Fitting a minibinder to a Flavobacterium SCP2 domain

This site on an SCP2 domain-containing protein from Flavobacterium poses a mixed chemical problem: a binder must cover aliphatic and aromatic side chains while satisfying the lysines and polar loop backbone beside them. All structures and outcomes here are computed, with no experiment behind them.

Target sequence: MSKASEIKAAIKAIVDADPNYPMNVVVQSIEGETCTVKFASGFITSDVRLNATVTDGEDYLLLTPLEGSDVTILSIDGTLSNLVVIKIDQLKKFEFFQSGLKVAFDSEDKKVQIKNEAVNLKDLFSGFADIIKILKVGVLAPNAPSSTVTPDVLTAVEQLEAKINQLLK

Starting binder, a helical protein of 75 residues: SDSEEDDEKAFEAFAKLSKRTRKNIMLLAAQLDADFAEALHKGKLKSNRVAFRATMKVLKKYGITAKEFYSLISN

Co-folded model of the target and the binder:
Amino acid sequence: MSKASEIKAAIKAIVDADPNYPMNVVVQSIEGETCTVKFASGFITSDVRLNATVTDGEDYLLLTPLEGSDVTILSIDGTLSNLVVIKIDQLKKFEFFQSGLKVAFDSEDKKVQIKNEAVNLKDLFSGFADIIKILKVGVLAPNAPSSTVTPDVLTAVEQLEAKINQLLK
Amino acid sequence: SDSEEDDEKAFEAFAKLSKRTRKNIMLLAAQLDADFAEALHKGKLKSNRVAFRATMKVLKKYGITAKEFYSLISN
Repeated sequence: MSKASEIKAAIKAIVDADPNYPMNVVVQSIEGETCTVKFASGFITSDVRLNATVTDGEDYLLLTPLEGSDVTILSIDGTLSNLVVIKIDQLKKFEFFQSGLKVAFDSEDKKVQIKNEAVNLKDLFSGFADIIKILKVGVLAPNAPSSTVTPDVLTAVEQLEAKINQLLK
Repeated sequence: SDSEEDDEKAFEAFAKLSKRTRKNIMLLAAQLDADFAEALHKGKLKSNRVAFRATMKVLKKYGITAKEFYSLISN
């Protein structure tokens, strides 16, 4: 199909009741909650918004595309000054924060964060490791009977259980 | 003279399109031509006449005539 034929088909699709015109563009760079994109024409523009939620508060969802990948954008008002990303082909980072709960995935460091106001999931696993490192066996003389978990280890286990209950359900 | 009449018919049809349809055609043109995209971004394409002339300049670069454009956008 020739380029002219592609353009004519696109014009016809627009006229035949296409209420929105999505554009496929390439991500050049990321600037926090916005990105810089390159149009097929070579036109480059900044301040393209990366998420569909209001971010002027503490709560947000932010999806960060991979630089060099394709995204689909819309113009809210038909200008090039009010552009939003509606589809991300390759996701670099996912961030969710709502009412103190944070969930994040990051493909660059290949790590996951899950936390609330009280605990971080990594700290729970570190807590298990720390309990193991200080584990002691109680021995009663003179019979040297069975070994038991010492009071300081039992207290540390109970504190870890309380932290687990604050995060997991 | 044929070209001038074709241009004027195409302009009249373009101006009759809904605002949304005109803007979508201009966004298509911005995907095709960086100078057009820059002009649109800077708010230099505000009147229907200026927007039409800039759009037709882009389409003619790809061999699309005013007559063809008229045919596509008129009901």

Each mutant is compared with its parent, the best design so far, and is set aside unless it does better. Substituted residues are always the binder's, and those they touch are the target's.

What happens with arginine in place of Lys23, which in helix 2 hydrogen-bonds to the target's Asp77 backbone and rests against Gly78?

Prediction: Computed binding goes down. Arginine keeps both contacts and also leans on Asp77, so the contacts do not explain the loss.

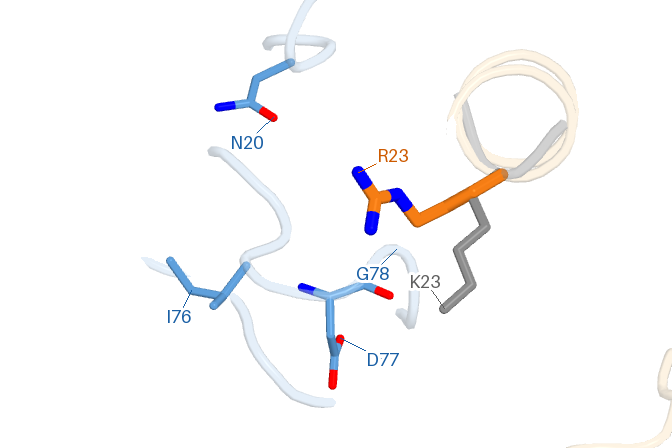
Arginine (orange) in place of Lys23 (gray), beside target Asp77 and Gly78 (blue). In every panel, a dashed line is a polar contact in that particular model; some don't hold up in repeat predictions, and the text doesn't count them.

What about glutamate in place of Gln31, valine of Ala34, asparagine of His41 and lysine of Glu68? Gln31 meets target Met23 and Ser41, Ala34 and His41 flank Phe43, and Glu68 forms a salt bridge with Lys8.

Prediction: The modelled interface deteriorates sharply, leaving no reliable placement. Lysine facing target Lys8 may replace attraction with repulsion.

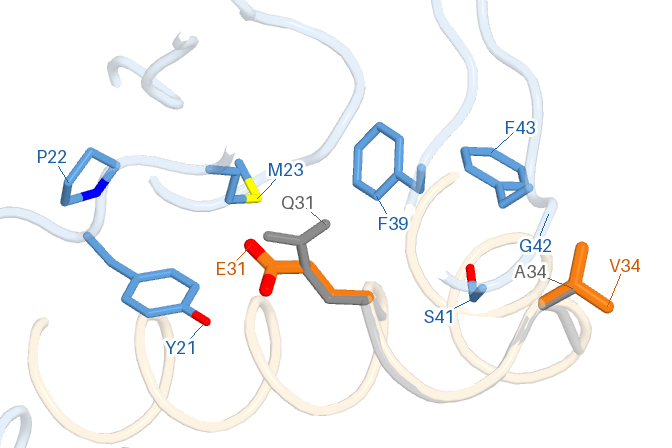
Glutamate 31 and valine 34, overlaid on the parent's pose near target Met23 and Phe43.

How does the binder fare with aspartate in place of Leu32, proline of Ala34, tryptophan of His41 and valine of Ile73? The leucine touches target Ile7, the next two Phe43, and the isoleucine Val15.

Prediction: A large loss is predicted, with the binding geometry uncertain. Aspartate probably suits the nonpolar Ile7 poorly, and proline may disturb helix 3.

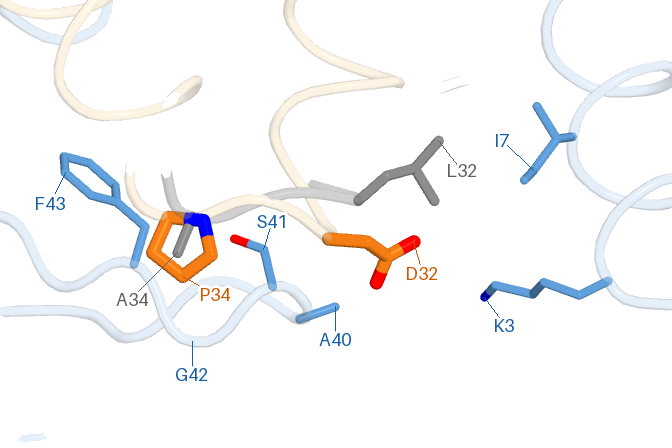
Aspartate 32 and proline 34, overlaid on the parent's pose near target Ile7 and Phe43.

What follows from alanine in place of Lys9, phenylalanine of Leu27, lysine of His41 and alanine of Leu72? Lys9 has no lasting partner, Leu27 nestles among target Tyr21, Met23, Ser75 and Gly78, His41 meets Phe43 and Leu80, and Leu72 covers Lys8 and Ile11.

Prediction: Computed binding falls steeply, and no dependable complex emerges. Phenylalanine may be too bulky for the leucine's niche.

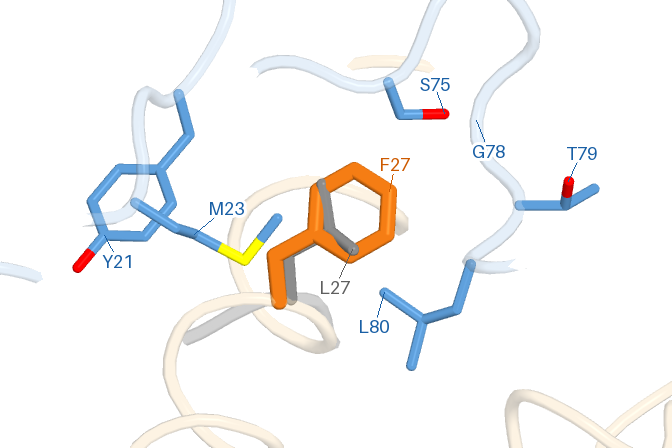
Phenylalanine in place of Leu27, with target Tyr21, Met23 and Leu80.

What of lysine in place of Arg20, arginine of Asn24, phenylalanine of Leu28 and aspartate of Glu38? Arg20 hydrogen-bonds to target Pro19 and Asn20, Asn24 and Leu28 both meet Ile14 and Tyr21, and Glu38 touches Phe43.

Prediction: The combination is predicted to be severely damaging. Its contacts cannot be trusted, but larger residues at 24 and 28 could crowd helix 2 off the target.

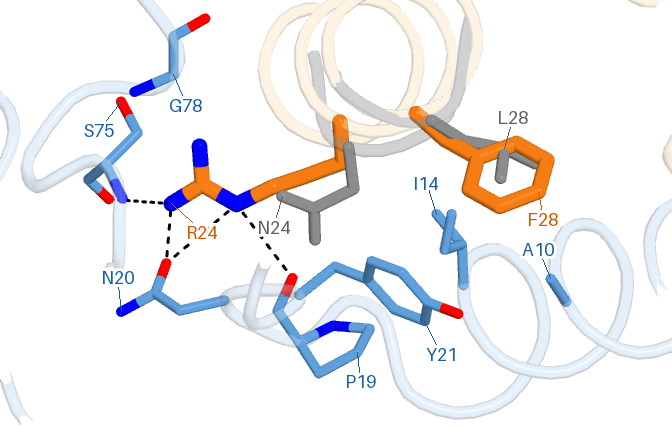
Arginine 24 and phenylalanine 28, with target Ile14 and Tyr21.

What results from lysine in place of Thr21, arginine of Leu27, asparagine of Leu28 and methionine of Leu32? These helix 2 residues cover a stretch including target Val15, Met23, Ile14 and Ile7.

Prediction: The modelled interface is far worse, with no settled arrangement. Charged and polar groups likely give up water here without finding compensating partners.

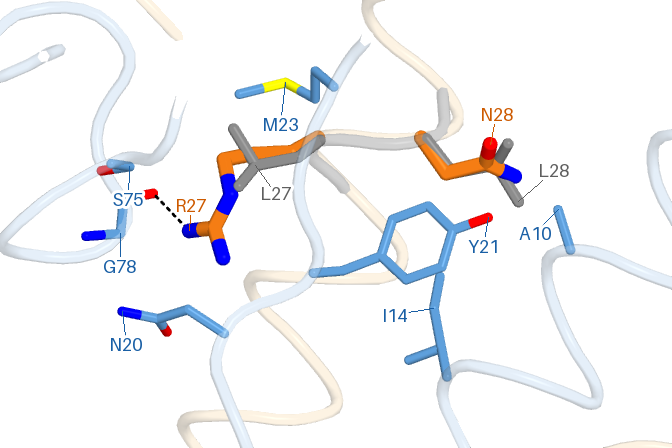
Arginine 27 and asparagine 28, with target Ile14, Tyr21 and Met23.

What happens with asparagine in place of Lys23, serine of Asn24, leucine of Ala34 and tyrosine of His41? Lys23 meets target Asp77 and Gly78, Asn24 touches Ile14 and Tyr21, and the others flank Phe43.

Prediction: The modelled interface improves, and this mutant becomes the parent. Ser24 hydrogen-bonds to the backbone of target Pro19 and Tyr21, Leu34 rests on Phe43, and Tyr41 covers Phe43 and Leu80. Asn23 retains only Gly78, and binder Arg20 loses its bond to Asn20. The new backbone bonds and fuller burial of Phe43 may outweigh these losses, though no substitution can be credited alone.

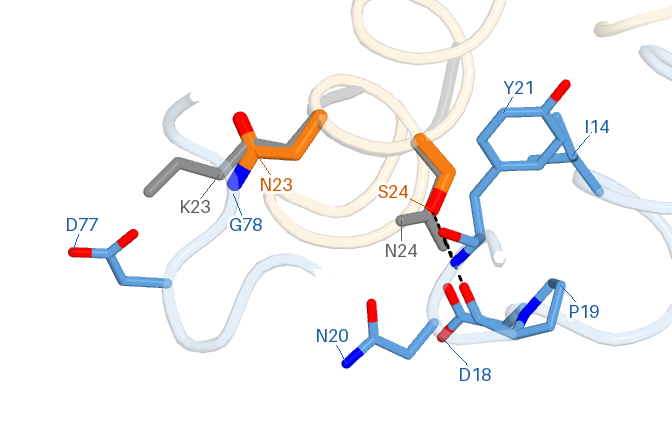
Serine 24 and asparagine 23, with target Pro19, Tyr21 and Gly78.

How about tryptophan in place of Leu27, tyrosine of Asp33, histidine of Leu34 and methionine of Ala37? Leu27 lies among target Tyr21, Met23 and Leu80, the loop residue Asp33 grazes Ser41, and the others touch Phe43.

Prediction: Computed binding drops heavily, and the binder's position becomes unclear. Extra bulk at 27 and 37 plausibly overfills the interface.

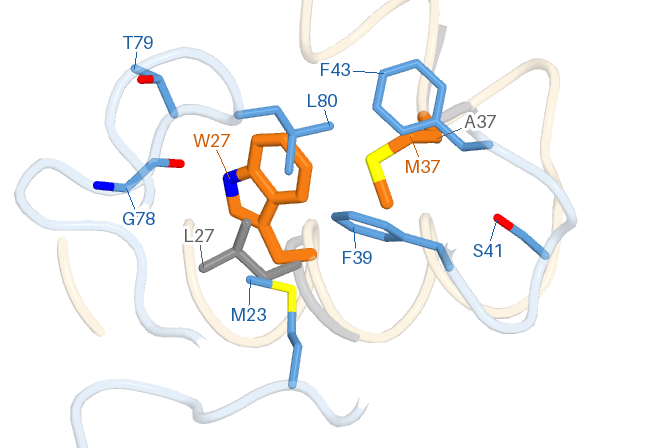
Tryptophan 27 and methionine 37, overlaid on the parent's pose near target Met23, Phe43 and Leu80.

What does glycine do in place of Leu72, which lies against target Lys8 and Ile11 from helix 5?

Prediction: It is predicted to be damaging. Glycine only brushes target Lys12, so lost nonpolar cover or a less stable helix may be responsible.

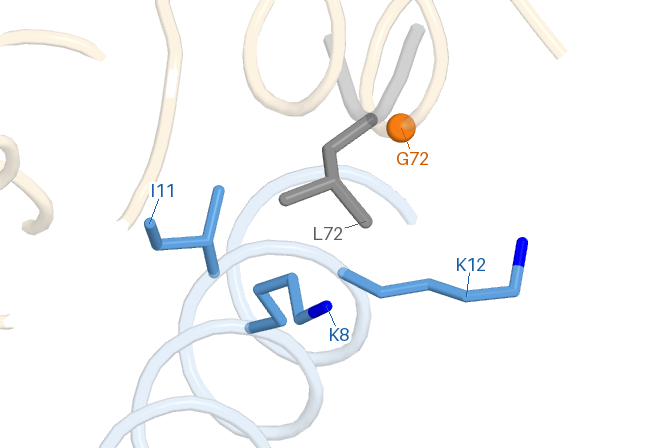
Glycine in place of Leu72, with target Lys8, Ile11 and Lys12.

What comes of tryptophan in place of Ser24, lysine of Leu28, tyrosine of Gln31 and aspartate of Glu68? The first two touch target Ile14 and Tyr21, Gln31 reaches Met23 and Phe39 through Ser41, and Glu68 pairs with Lys8.

Prediction: The predicted loss is large. Both aromatic residues gain contacts and Asp68 keeps the salt bridge, but Lys28 holds only target Ala10, and binder Leu27 leaves Tyr21. Charge in this nonpolar patch probably costs more than the rings repay.

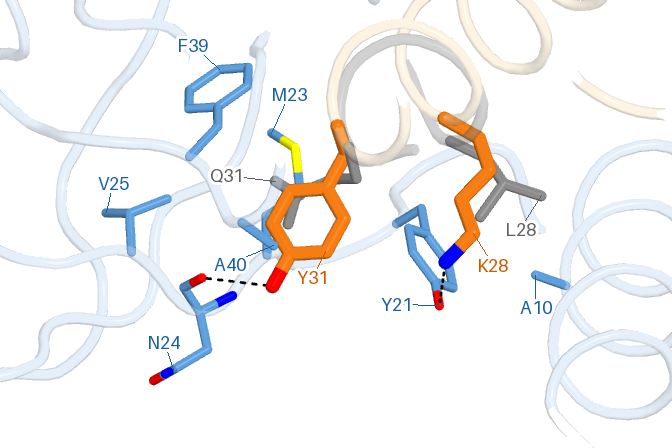
Tyrosine 31 and lysine 28, with target Ala10, Tyr21 and Phe39.

What about alanine in place of Leu32, valine of both Glu38 and Leu40, and arginine of Glu68? Their respective target partners are Ile7, Phe43, Leu80 and Lys8.

Prediction: The modelled interface deteriorates greatly. The valines keep their partners, but Ala32 loses Ile7, Arg68 sits near the like charge of Lys8, and binder Leu27 and Leu28 slip off Tyr21. Repulsion and looser packing may both contribute.

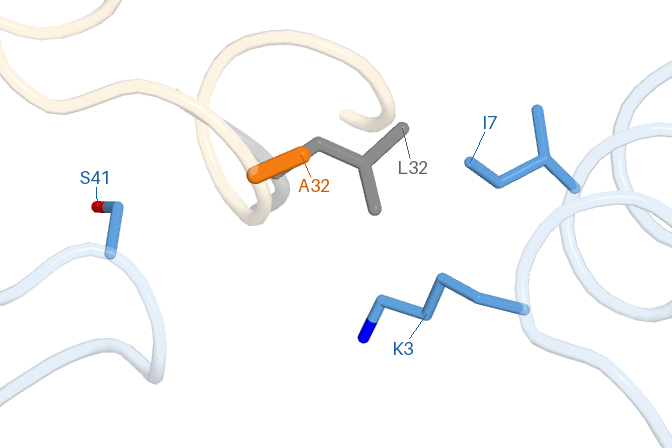
Alanine in place of Leu32, with target Lys3, Ile7 and Ser41.

What follows from glutamate in place of both Gln31 and Val50, aspartate of Ser71 and glycine of Leu72? Gln31 touches target Met23, Phe39, Ala40 and Ser41, Leu72 covers Lys8 and Ile11, and the others lack regular partners.

Prediction: Computed binding goes up, and all four substitutions carry forward. Glu31 hydrogen-bonds to target Tyr21 while keeping Met23 and the Ser41 backbone bond, and binder Tyr41 gains Ser81. Gly72 scarcely reaches the target, and Glu50 and Asp71 make no stable contact. Since glycine alone is a predicted loss, the others presumably compensate, perhaps through the Tyr21 bond. Glu31 also appears in an earlier, much poorer mutant, so its companions matter.

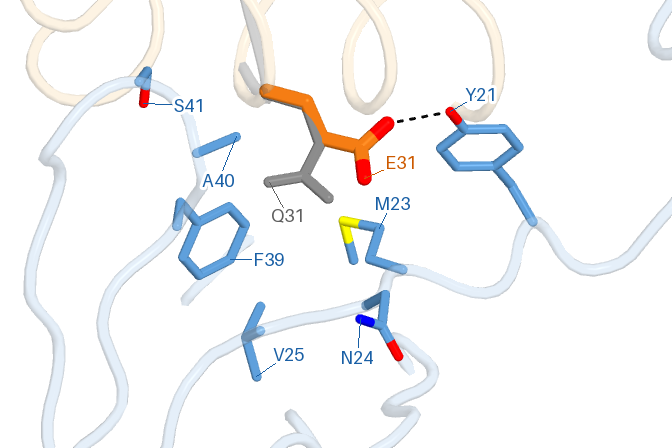
Glutamate in place of Gln31, with target Tyr21, Met23 and Ser41.

How does the binder respond to arginine in place of Asn23, isoleucine of Phe69, glutamate of Gly72 and asparagine of Ile73? Asn23 touches target Gly78, Phe69 Ile11 and Ile73 Val15, while Gly72 skims Lys12 and Val15.

Prediction: A steep loss is predicted, without a credible bound structure. Helix 5 may lose its nonpolar grip on Ile11 and Val15.

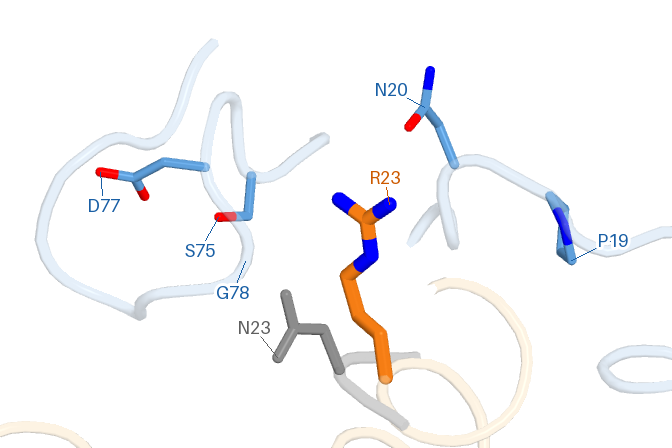
Arginine in place of Asn23, overlaid on the parent's pose near target Asp77 and Gly78.

What does methionine do in place of Leu17, a loop residue that just grazes target Val15?

Prediction: It is predicted to be advantageous and joins the parent. Methionine touches Val15 just as lightly, leaving the gain unexplained by contacts.

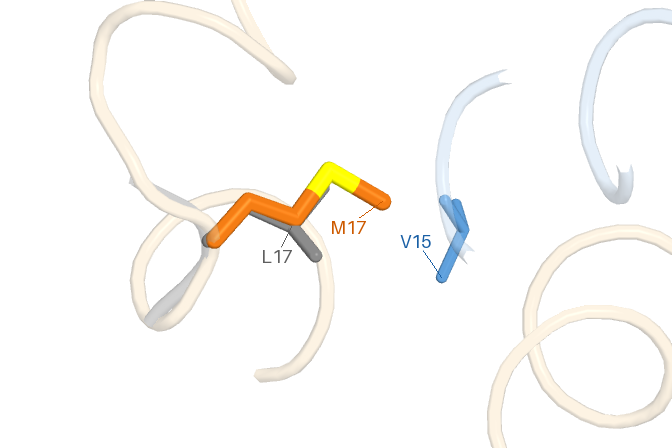
Methionine in place of Leu17, with target Val15.

What of tyrosine in place of Ser24, histidine of Leu32, serine of Leu34 and phenylalanine of Glu38? Ser24 sits against target Ile14, Pro19 and Tyr21, Leu32 meets Ile7, and the others touch Phe43.

Prediction: Computed binding goes far down, and no convincing fit is found. Tyrosine may crowd the serine's space, while serine at 34 would cover Phe43 poorly.

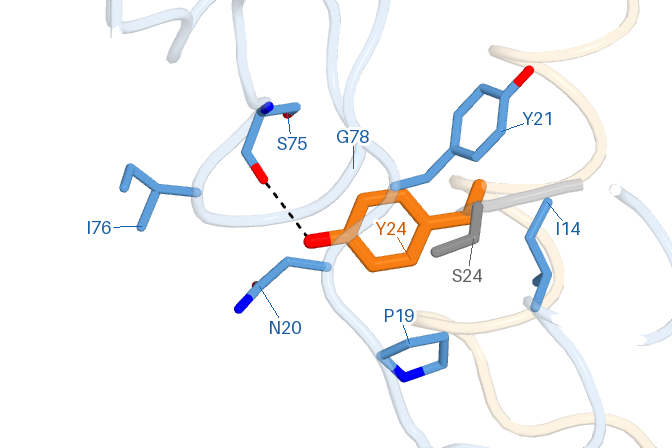
Tyrosine in place of Ser24, with target Ile14, Pro19 and Tyr21.

What happens with valine in place of Ile25 and glutamine in place of Glu38, Leu59 and Glu68? In order, they contact target Ile14, Phe43, Ile11 and Lys8.

Prediction: The set is predicted to be highly damaging, with the binder's placement in doubt. Losing the salt bridge and thinning the cover on the isoleucines are plausible causes.

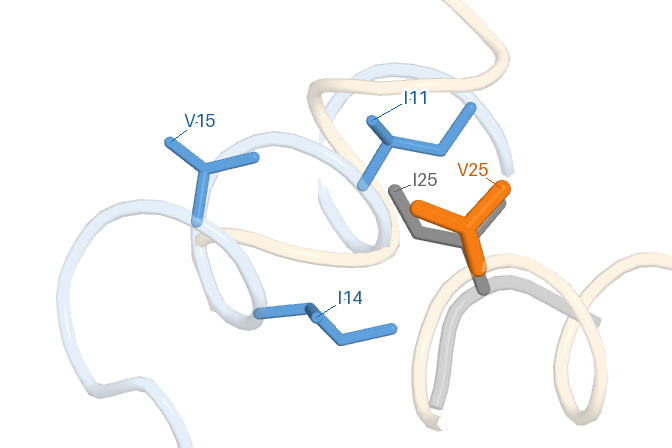
Valine in place of Ile25, overlaid on the parent's pose near target Ile11, Ile14 and Val15.

The best design carries Met17, Asn23, Ser24, Glu31, Leu34, Tyr41, Glu50, Asp71 and Gly72. Its interface is confidently modelled and predicted to be far better than the starting one.

Final sequence: SDSEEDDEKAFEAFAKMSKRTRNSIMLLAAELDLDFAEALYKGKLKSNREAFRATMKVLKKYGITAKEFYDGISN

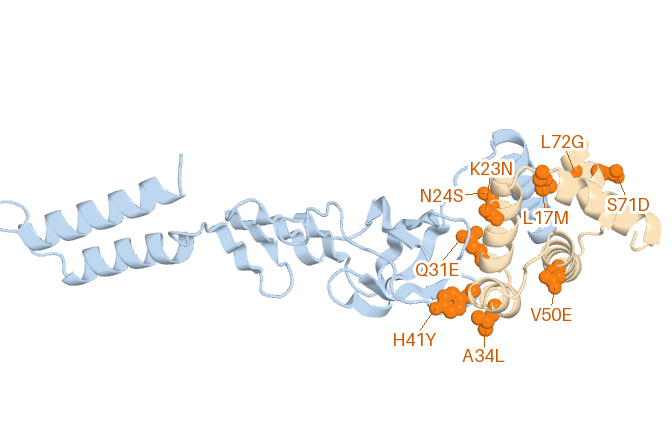
The final complex, with the target pale blue, the binder pale orange and substituted side chains as orange spheres.

The predictions favor a nonpolar ridge on binder helix 2, with leucines at 27, 28 and 32 covering target Ile7, Ile14, Tyr21 and Met23. Beside it they favor well-placed polar groups: a small serine at 24 for the target's Pro19 backbone, and glutamate at 31 for Tyr21. In the final model, binder Ser18, Arg20 and Thr21 also hydrogen-bond to target Asp18.

On the flanks, the models favor binder Leu34 and Tyr41 around target Phe43, nonpolar residues at 59, 69 and 73 over target Ile11 and Val15, and an acid at 68 facing target Lys8. They disfavor bulky replacements at 24 and 27, polar or charged residues along the leucine ridge, and positive charge at 68. Most of these preferences are inferred from substitutions made together, so the overall pattern is firmer than any single rule.